# A nanobody against a glutamate-ammonia ligase adenylyltransferase repeat protein

A tyrosine stood out from a helix in the middle of this site, with a tryptophan beside it and charged residues around them. The target was a glutamate-ammonia ligase adenylyltransferase repeated domain-containing protein from unclassified Nitrospirota, possibly a single domain of it, and the binder was a 113-residue nanobody.

Target sequence: MTRRAGPYAARRRDSAPLLLASGLSAESVAELLAPFGFEDIKRADDNIQAMAGEPRSRERLAKILDELLAAVARSADPDLALNYWERFLQAGVNRIQLFDYLIMAPRILHLLCAIFGNSPAMAQTLIRDPVLIYWLAEERVLTRRQSRLELEREVRAALANVAAVELKLEALRRFRRRAMLRLGVRDLLRLADVPETTAALSDLACNGGTARRCTGMGRGDWSRPASPSWQWGSSAAAS

Starting nanobody: QVQLQESGGGLVQPGGSLRLSCAASGTTFSTDSMGWYRQAPGKERELVASIFSLGFILYAESVEGRFTISRDNVKNTLYLQMNSLKPEDTAMYYCRDYYTDSWGQGTQVTVSS

Structure prediction before any mutation:
């Protein structure tokens, strides 16, 4: 049975009573959430309540909840996307400031919904380091294609002031997750083409994920064909 | 190559104040988003405050109202003014440049009587 999605779900609906009314029956909750295609209405409501938190943040979430739920409904698995939203907000450092930012910048709200609706790997990276959403919002982060030289400089900077091998490996893992997040967001937003994505994956395999092997071969081996032996997301998760 | 050096930590009584500095070199500091993190013994490193391009400032809820992040683009220095310090603020404090994902080596803050 196909779930209703698209423009009708994007139409203005008043979901604010989920957060601002008291004593809603299970039937009223189900009616308010019905347009969004959740398979588990009780869990969806539980997630929304957990996302809201205290009264000040609850008021702010109510201002964007319709838009958030409409965007979540457009994903292939709205229940999972909402779970990632709840986990992201639990990991965050200041919910009120985030909601104020999302009220001001709807494009960032939609970016988060796209990430949580399309990529568990990117969602988990943001949950690990929620501040990265603000970094991703910076124009020079998303709009510039990254060269091999720039990637090498970033790897070098990430290892600066890190002496122990164990700490270097952890720094490389953080670097790789962050770089994959950037590349994934650029791809999701259609800012990168196939040749750029393929080249970036090969560069990350040499600089971020398999740097020991690439270092043993020398820096000049970037002249090899840009055929990735390493798949985006799956190998990084195992590291 | 970005290099970050924190300073200004020390021992202070509860209720006291400290000002941390992070001197940056080898970067276009004035445009980089930067932040302060801390790590207490036995705990994970956590965000304290960030300043982003276009002037957006983020504070952790635990320090909002007590701490102020600022920067001096002439001196290429990031600051953290810490007021009304509490024993739970005791930690190693680190400076981070988000654009390069560079970290300093940290400065210790200890709040005890």
């Amino acid at each position: 049975m196909t779930r209703r999605a698209g423009p009708y779900a994007a139409r203005r609906r008043d979901s604010a009573p989920l957060l601002l009314a008291s004593g809603l029956s299970a039937e009223s909750v189900a009616e308010l959430l019905a347009p969004f295609g959740f398979e588990d209405i009780k869990r969806a409501d539980d997630n929304i309540q957990a996302m809201a938190g205290e009264p000040r943040s609850r008021e702010r979430l109510a201002k964007i909840l319709d838009e958030l739920l409409a965007a979540v409904a457009r994903s292939a698995d709205p229940d999972l996307a909402l779970n990632y939203w709840e986990r992201f907000l639990q990991a965050g450092v200041n919910r009120i400031q985030l909601f104020d930012y999302l009220i001001m910048a709807p494009r960032i709200l939609h970016l988060l919904c796209a990430i949580f609706g399309n990529s568990p790997a990117m969602a988990q990276t943001l949950i690990r380091d929620p501040v990265l959403i603000y970094w991703l919002a910076e124009e020079r982060v998303l709009t510039r294609r990254q060269s091999r030289l720039e990637l090498e400089r970033e790897v070098r900077a990430a290892l600066a002031n890190v002496a122990a091998v164990e700490l270097k490996l952890e720094a490389l893992r953080r670097f790789r997750r962050r770089a994959m997040l950037r590349l994934g967001v650029r791809d999701l937003l259609r800012l990168a083409d196939v040749p750029e994505t393929t080249a970036a994956l090969s560069d990350l395999a040499c600089n971020g994920g398999t740097a020991r092997r690439c270092t043993g071969m020398g820096r000049g081996d970037w002249s090899r064909p840009a055929s990735p032996s390493w798949q985006w997301g799956s190998s990084a998760a195992a590291s | 190559q970005v290099q970050l050096q924190e300073s200004g930590g020390g021992l202070v009584q509860p209720g006291g104040s400290l000002r941390l500095s992070c001197a940056a070199s080898g970067t276009t500091f004035s445009t980089d988003s930067m932040g302060w993190y801390r790590q207490a013994p036995g705990k994970e490193r956590e965000l304290v405050a960030s300043i982003f391009s276009l002037g957006f400032i983020l504070y952790a809820e635990s320090v909002e109202g007590r701490f102020t992040i600022s920067r001096d683009n002439v001196k290429n220095t990031l600051y953290l003014q810490m007021n009304s310090l509490k024993p739970e603020d005791t930690a190693m404090y680190y400076c981070r440049d988000y654009y390069t994902d560079s970290w300093g080596q940290g400065t210790q803050v200890t709040v005890s009587s």

All structures and binding outcomes here were computed, and none was measured in an assay. Numbering runs sequentially along each chain and follows no antibody scheme.

In the starting model, the nanobody's CDR2 residues F52, F56 and L58 gathered around that tyrosine, target Y134. CDR1 reached target E138 and R140, while CDR3 formed a salt bridge to target D129 and lay against target R178. This nanobody was the first working design, and each mutant was made from the current working design and compared with it.

## 1. F52H/Y59K

The CDR2 mutant F52H/Y59K ranked far worse and was dropped. Binder F52 had rested against target V131 and Y134, and binder Y59 had made backbone hydrogen bonds to target N94 and Q97. The mutant could not be placed reliably on the target. A more polar histidine may have suited that hydrophobic patch poorly, but the two mutations were not separated.

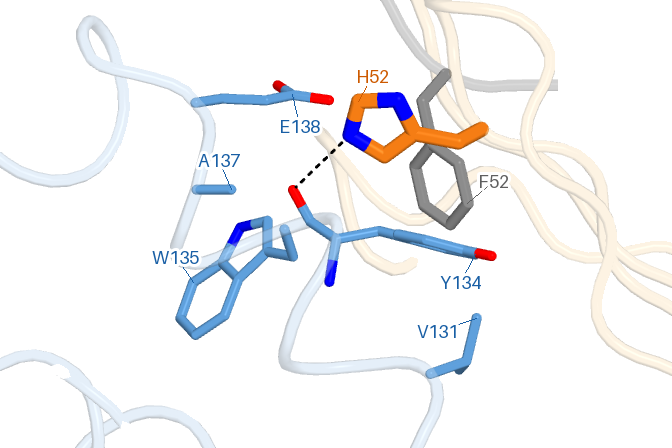
Binder F52H near target V131, Y134 and W135, with the old side chain gray, the new one orange and target residues blue. Dashes in these pictures mark polar contacts in a single prediction; the discussion ignores those that don't recur across predictions.

## 2. D101Y

D101Y, in CDR3, was expected to hurt greatly, so the working design stood. The aspartate had lain against target R178, and with tyrosine there was no trustworthy binding mode. The mutation removed a negative charge beside an arginine, but the contacts did not establish why this nanobody fared so badly.

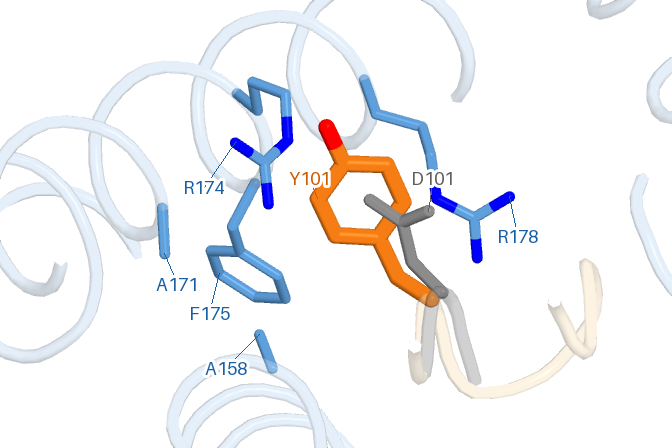
Binder D101Y laid onto the earlier design's pose, near target R174, F175 and R178.

## 3. Y59D

Y59D gave what was expected to be a much weaker binder and was discarded. This CDR2 position had held target N94 and Q97 through backbone hydrogen bonds, which aspartate could in principle also make, yet no dependable complex emerged. The tyrosine may have mattered indirectly, by supporting the local backbone.

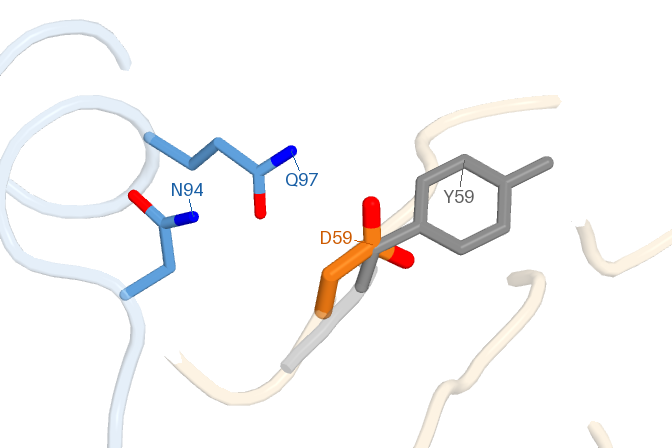
Binder Y59D beside target N94 and Q97.

## 4. Y99R

Y99R, in CDR3, ranked better and became the working design. The tyrosine had leaned on target R140 and V141 and hydrogen-bonded to target R144, whereas arginine kept only the backbone hydrogen bond to target R178.

Elsewhere, binder F52 gained contact with target W135 and E138, and binder S53 gained a backbone hydrogen bond to that glutamate. Binder L47, L58 and E61 let go of target V93. Since the arginine added no contact itself, the benefit plausibly came from the nanobody settling differently on the helix.

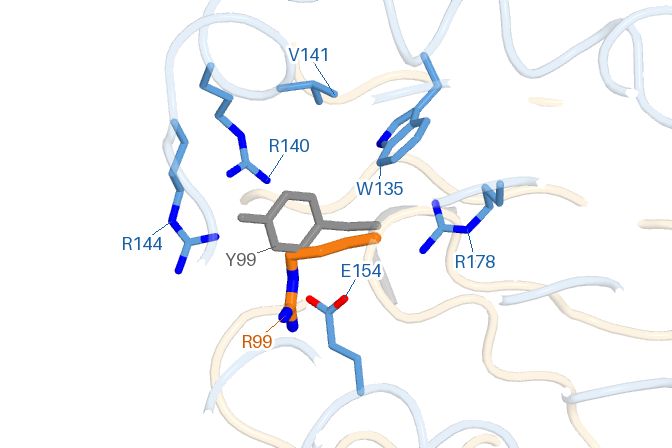
Binder Y99R among target W135, R140, V141, R144 and R178.

## 5. D32P/Y98N/S102P

D32P/Y98N/S102P ranked far worse and was set aside. In CDR3, binder Y98 had covered target V131 and W135 and made a backbone hydrogen bond to target R178. Binder D32 in CDR1 and S102 in CDR3 had only grazed target R140 and A157, respectively. The mutant's position was uncertain, and either the lost ring or the backbone restrictions of proline could have been responsible.

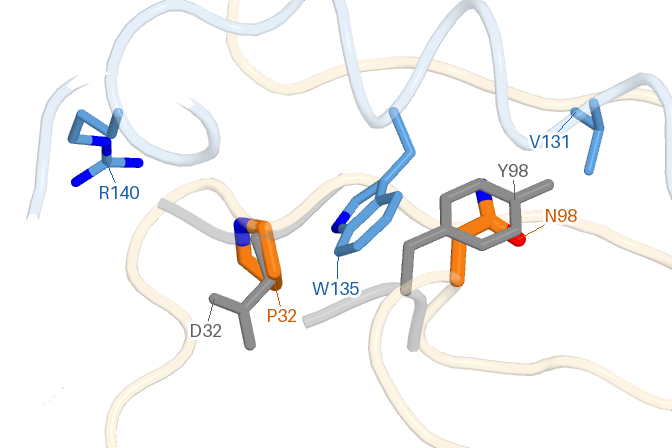
Binder Y98N and D32P with target V131, W135 and R140.

## 6. L58G/Y98N

Together, L58G/Y98N were expected to hurt badly, and neither was kept. Binder L58 had sat against target Q97 and Y134, and binder Y98 against target V131 and W135. No credible complex remained. Glycine and asparagine stripped hydrophobic surface from CDR2 and CDR3 at once, a likely cause that could not be assigned to either alone.

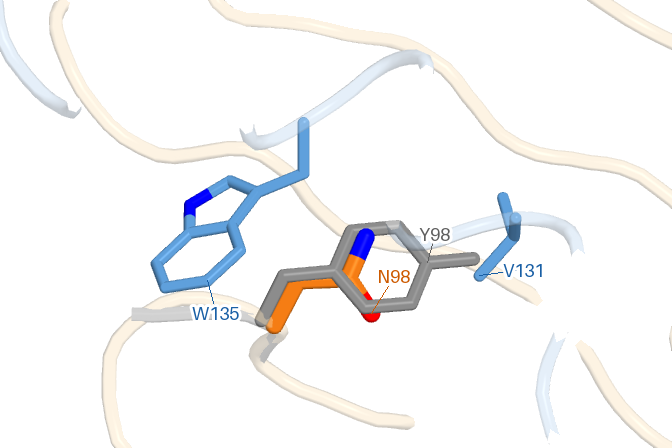
Binder Y98N laid onto the earlier design's pose, beside target V131 and W135.

## 7. L54N/F56L

The CDR2 mutant L54N/F56L was expected to be a stronger binder, and both mutations joined Y99R in the working design. Binder position 54 brushed target E138 before and after, and binder L56 met target Y134 as the phenylalanine had. These unchanged contacts did not explain the gain. Asparagine may have suited a lightly engaged position, or the smaller leucine may have fitted the tyrosine more comfortably.

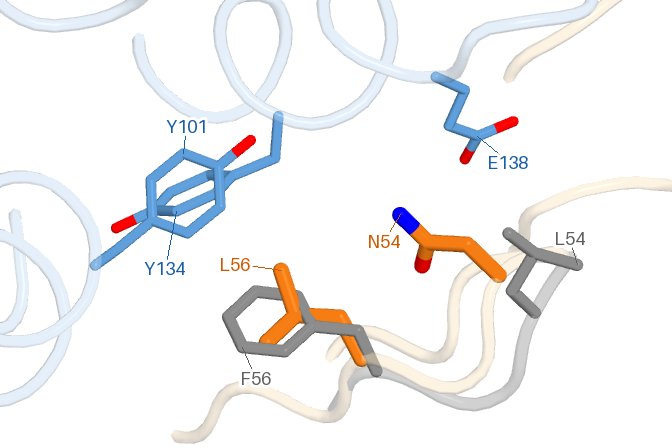
Binder F56L and L54N near target Y101, Y134 and E138.

## 8. S53W/Y59N

S53W/Y59N, also in CDR2, ranked far worse and went no further. Binder N59 retained the backbone hydrogen bonds to target N94 and Q97, but binder W53 merely pressed against target E138, where serine had hydrogen-bonded. Binder S33 also lost its hydrogen bond to that glutamate, and binder F52 lost contact with target W135 and E138. The bulky indole may have disturbed this polar cluster, although losing the tyrosine could also have contributed.

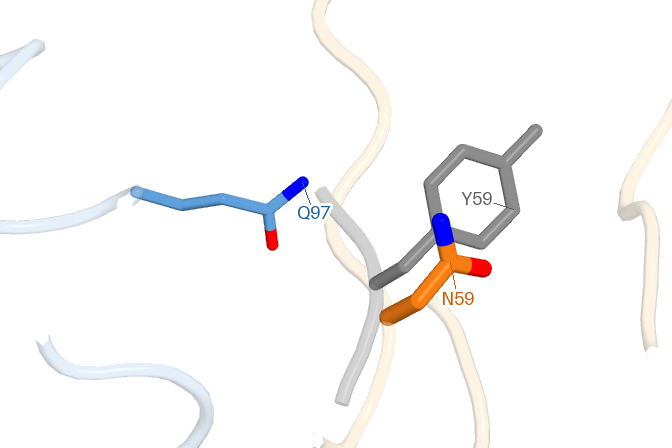
Binder Y59N beside target Q97.

## 9. S33P/Y98R

With S33P/Y98R the nanobody was expected to be a far weaker binder, leaving the working design unchanged. It found no convincing placement. Proline removed the CDR1 hydroxyl at a position that had hydrogen-bonded to target E138, and arginine put a flexible, charged chain where a ring had covered target V131 and W135. Either change might have been enough.

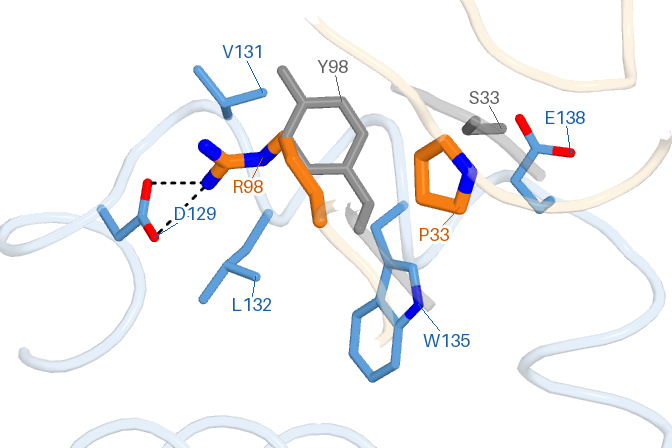
Binder Y98R and S33P with target D129, V131, W135 and E138.

## 10. R96S/R99A/T100E

The CDR3 mutant R96S/R99A/T100E ranked far worse and was dropped. Serine gave up binder R96's salt bridge to target D129 and found no lasting partner. Binder A99 lost the backbone hydrogen bond to target R178, only skimming it and target E154. Binder T100 had rested on target A157, whereas glutamate made glancing contacts along that helix. A new salt bridge from binder D101 to target R178 apparently could not offset these losses.

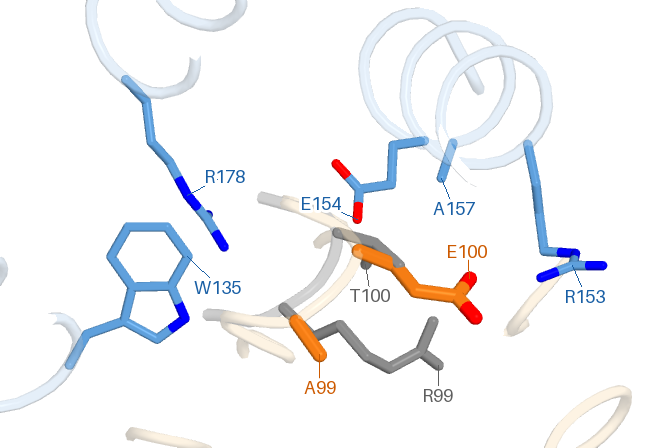
Binder T100E and R99A near target R153, E154, A157 and R178.

## 11. S33N/S53D/S102I

S33N/S53D/S102I was expected to hurt and was not carried forward. Binder S33 and S53 had both hydrogen-bonded to target E138. The new asparagine lay against target W135 instead. The aspartate made a backbone hydrogen bond to target E138 and a salt bridge to target R140, but brought its negative charge close to the glutamate.

Binder I102, like the serine, hardly reached target A157. Binder T31 lost its backbone hydrogen bond to target R140, and binder F52 its contact with target E138. Repulsion and lost hydrogen bonds probably outweighed the new salt bridge.

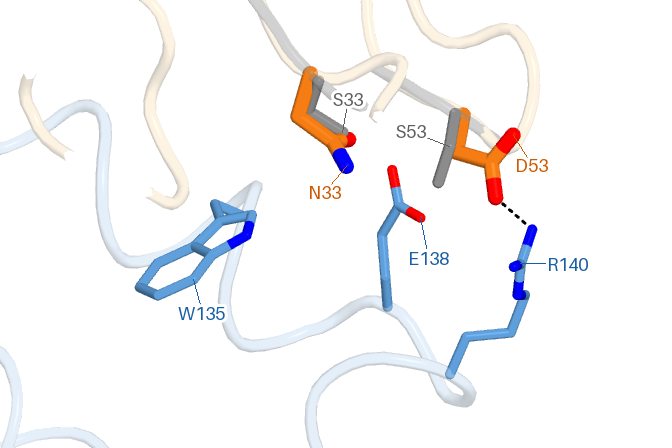
Binder S53D and S33N with target W135, E138 and R140.

## 12. L58Y/Y98F

L58Y/Y98F ranked far worse, so the working design stayed. Binder Y58 remained against target Y134 but exchanged target Q97 for N94, hydrogen-bonding to its backbone. Binder F98 kept the tyrosine's contacts and added a backbone hydrogen bond to target W135. Binder Y37 also gained a hydrogen bond to target D129, and binder T100 a contact with target E154. Nothing here explained the large drop, a reminder that added contacts need not improve a design.

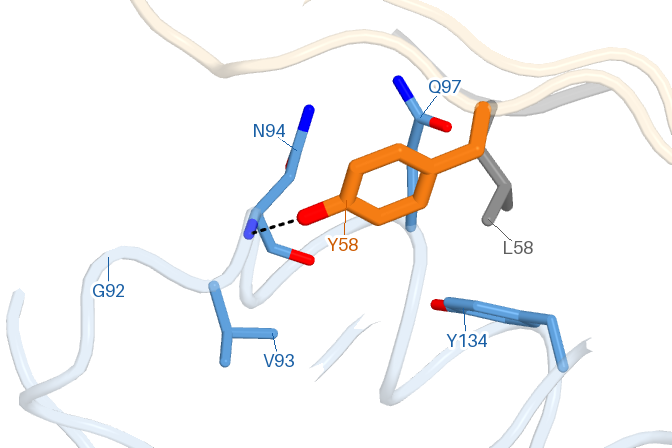
Binder L58Y near target N94, Q97 and Y134.

## 13. T28I/T31D/D101Y

T28I/T31D/D101Y was expected to help, and all three mutations entered the working design. In CDR1, position 28 had no persistent target contact either way. Binder D31 kept the backbone hydrogen bond to target R140 and replaced threonine's other hydrogen bond to it with a salt bridge.

Binder Y101 gave up the salt bridge that aspartate by then made to target R174, but spread across target R174, F175 and R178 and hydrogen-bonded to target D129. Binder Q105 gained contact with target N161, while binder F52 and E61 parted from target E138 and N94, respectively.

D101Y alone had ranked far worse in the starting nanobody. Its effect may have depended on the surrounding sequence, or its companions may have outweighed a cost, so no single mutation could take the credit.

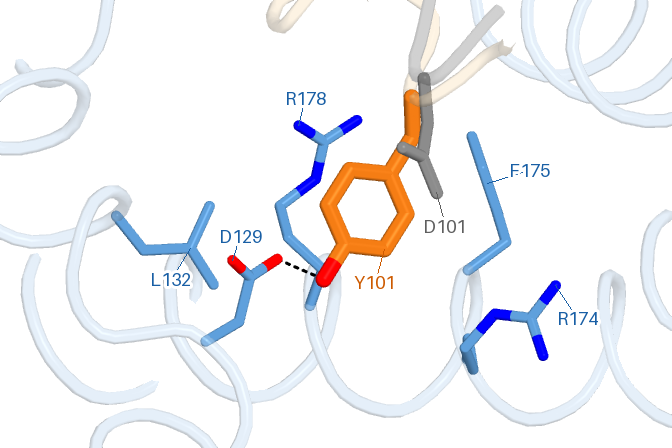
Binder D101Y among target D129, R174, F175 and R178.

## 14. F52L

F52L was expected to make a much weaker binder and was discarded. The CDR2 phenylalanine had spanned target V131, Y134 and W135, and the leucine mutant could not be positioned with confidence. Hydrophobicity alone seemed insufficient here, since this aromatic patch probably favored a broad, flat, nonpolar ring.

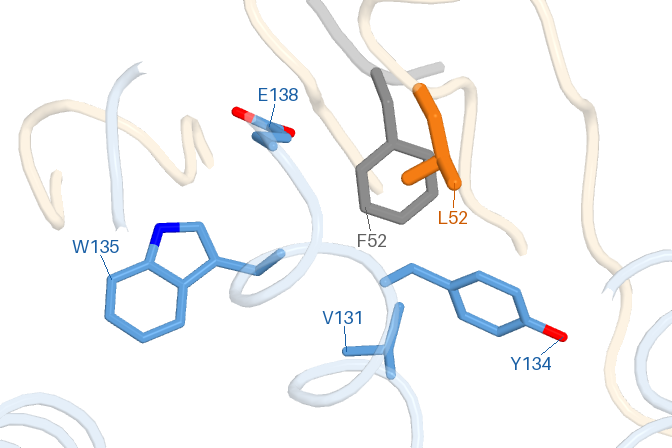
Binder F52L beside target V131, Y134 and W135.

## 15. F52L/T100E/S102D

F52L/T100E/S102D ranked far worse and was not kept. Besides removing the ring from target V131, Y134 and W135, it put acids at CDR3 positions that had rested on or grazed target A157. No reliable complex was predicted. F52L alone had been enough for that, so the acids offered no evident rescue and their own effects remained unclear.

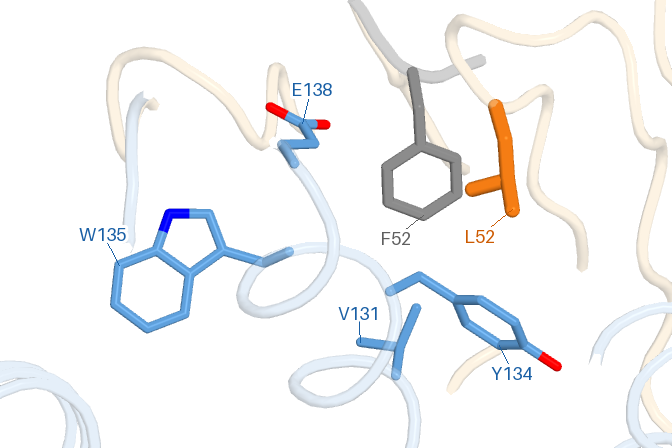
Binder F52L with target V131, Y134, W135 and E138.

## The final design and what the target favored

The best design was mutant 13, which carried T28I/T31D/L54N/F56L/Y99R/D101Y relative to the start. It ranked far better than the starting nanobody, and its interface was predicted with confidence.

Final nanobody: QVQLQESGGGLVQPGGSLRLSCAASGTIFSDDSMGWYRQAPGKERELVASIFSNGLILYAESVEGRFTISRDNVKNTLYLQMNSLKPEDTAMYYCRDYRTYSWGQGTQVTVSS

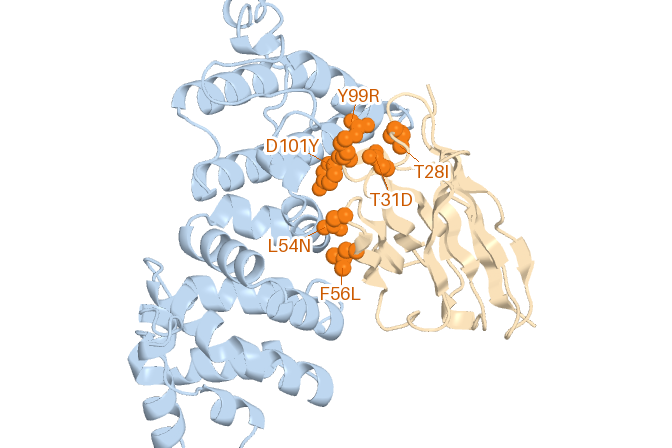
The whole final complex, with the target pale blue, the binder pale orange and side chains that differ from the start as orange spheres.

The predictions favored a hydrophobic cover for target V131, Y134 and W135, made from phenylalanine at binder position 52, tyrosine at 98 and leucines at 56 and 58. They also favored tyrosine at binder position 59, although its hydrogen bonds ran through the backbone.

Around that core, the preferred design matched the target's charged residues. Binder D31 and D32 paired with target R140, the small hydroxyls of binder S33 and S53 met target E138, and binder R96 paired with target D129. In CDR3, arginine ranked above tyrosine at 99, threonine at 100 rested on target A157, and tyrosine at 101 lay across target R174, F175 and R178, though it was accepted only alongside other mutations.

The clearest changes to avoid were binder F52L and Y59D, each tested alone. With less certainty, the combined mutants argued against prolines in the contacting loops, bulk or negative charge beside target E138, and replacing binder L58, R96 or Y98.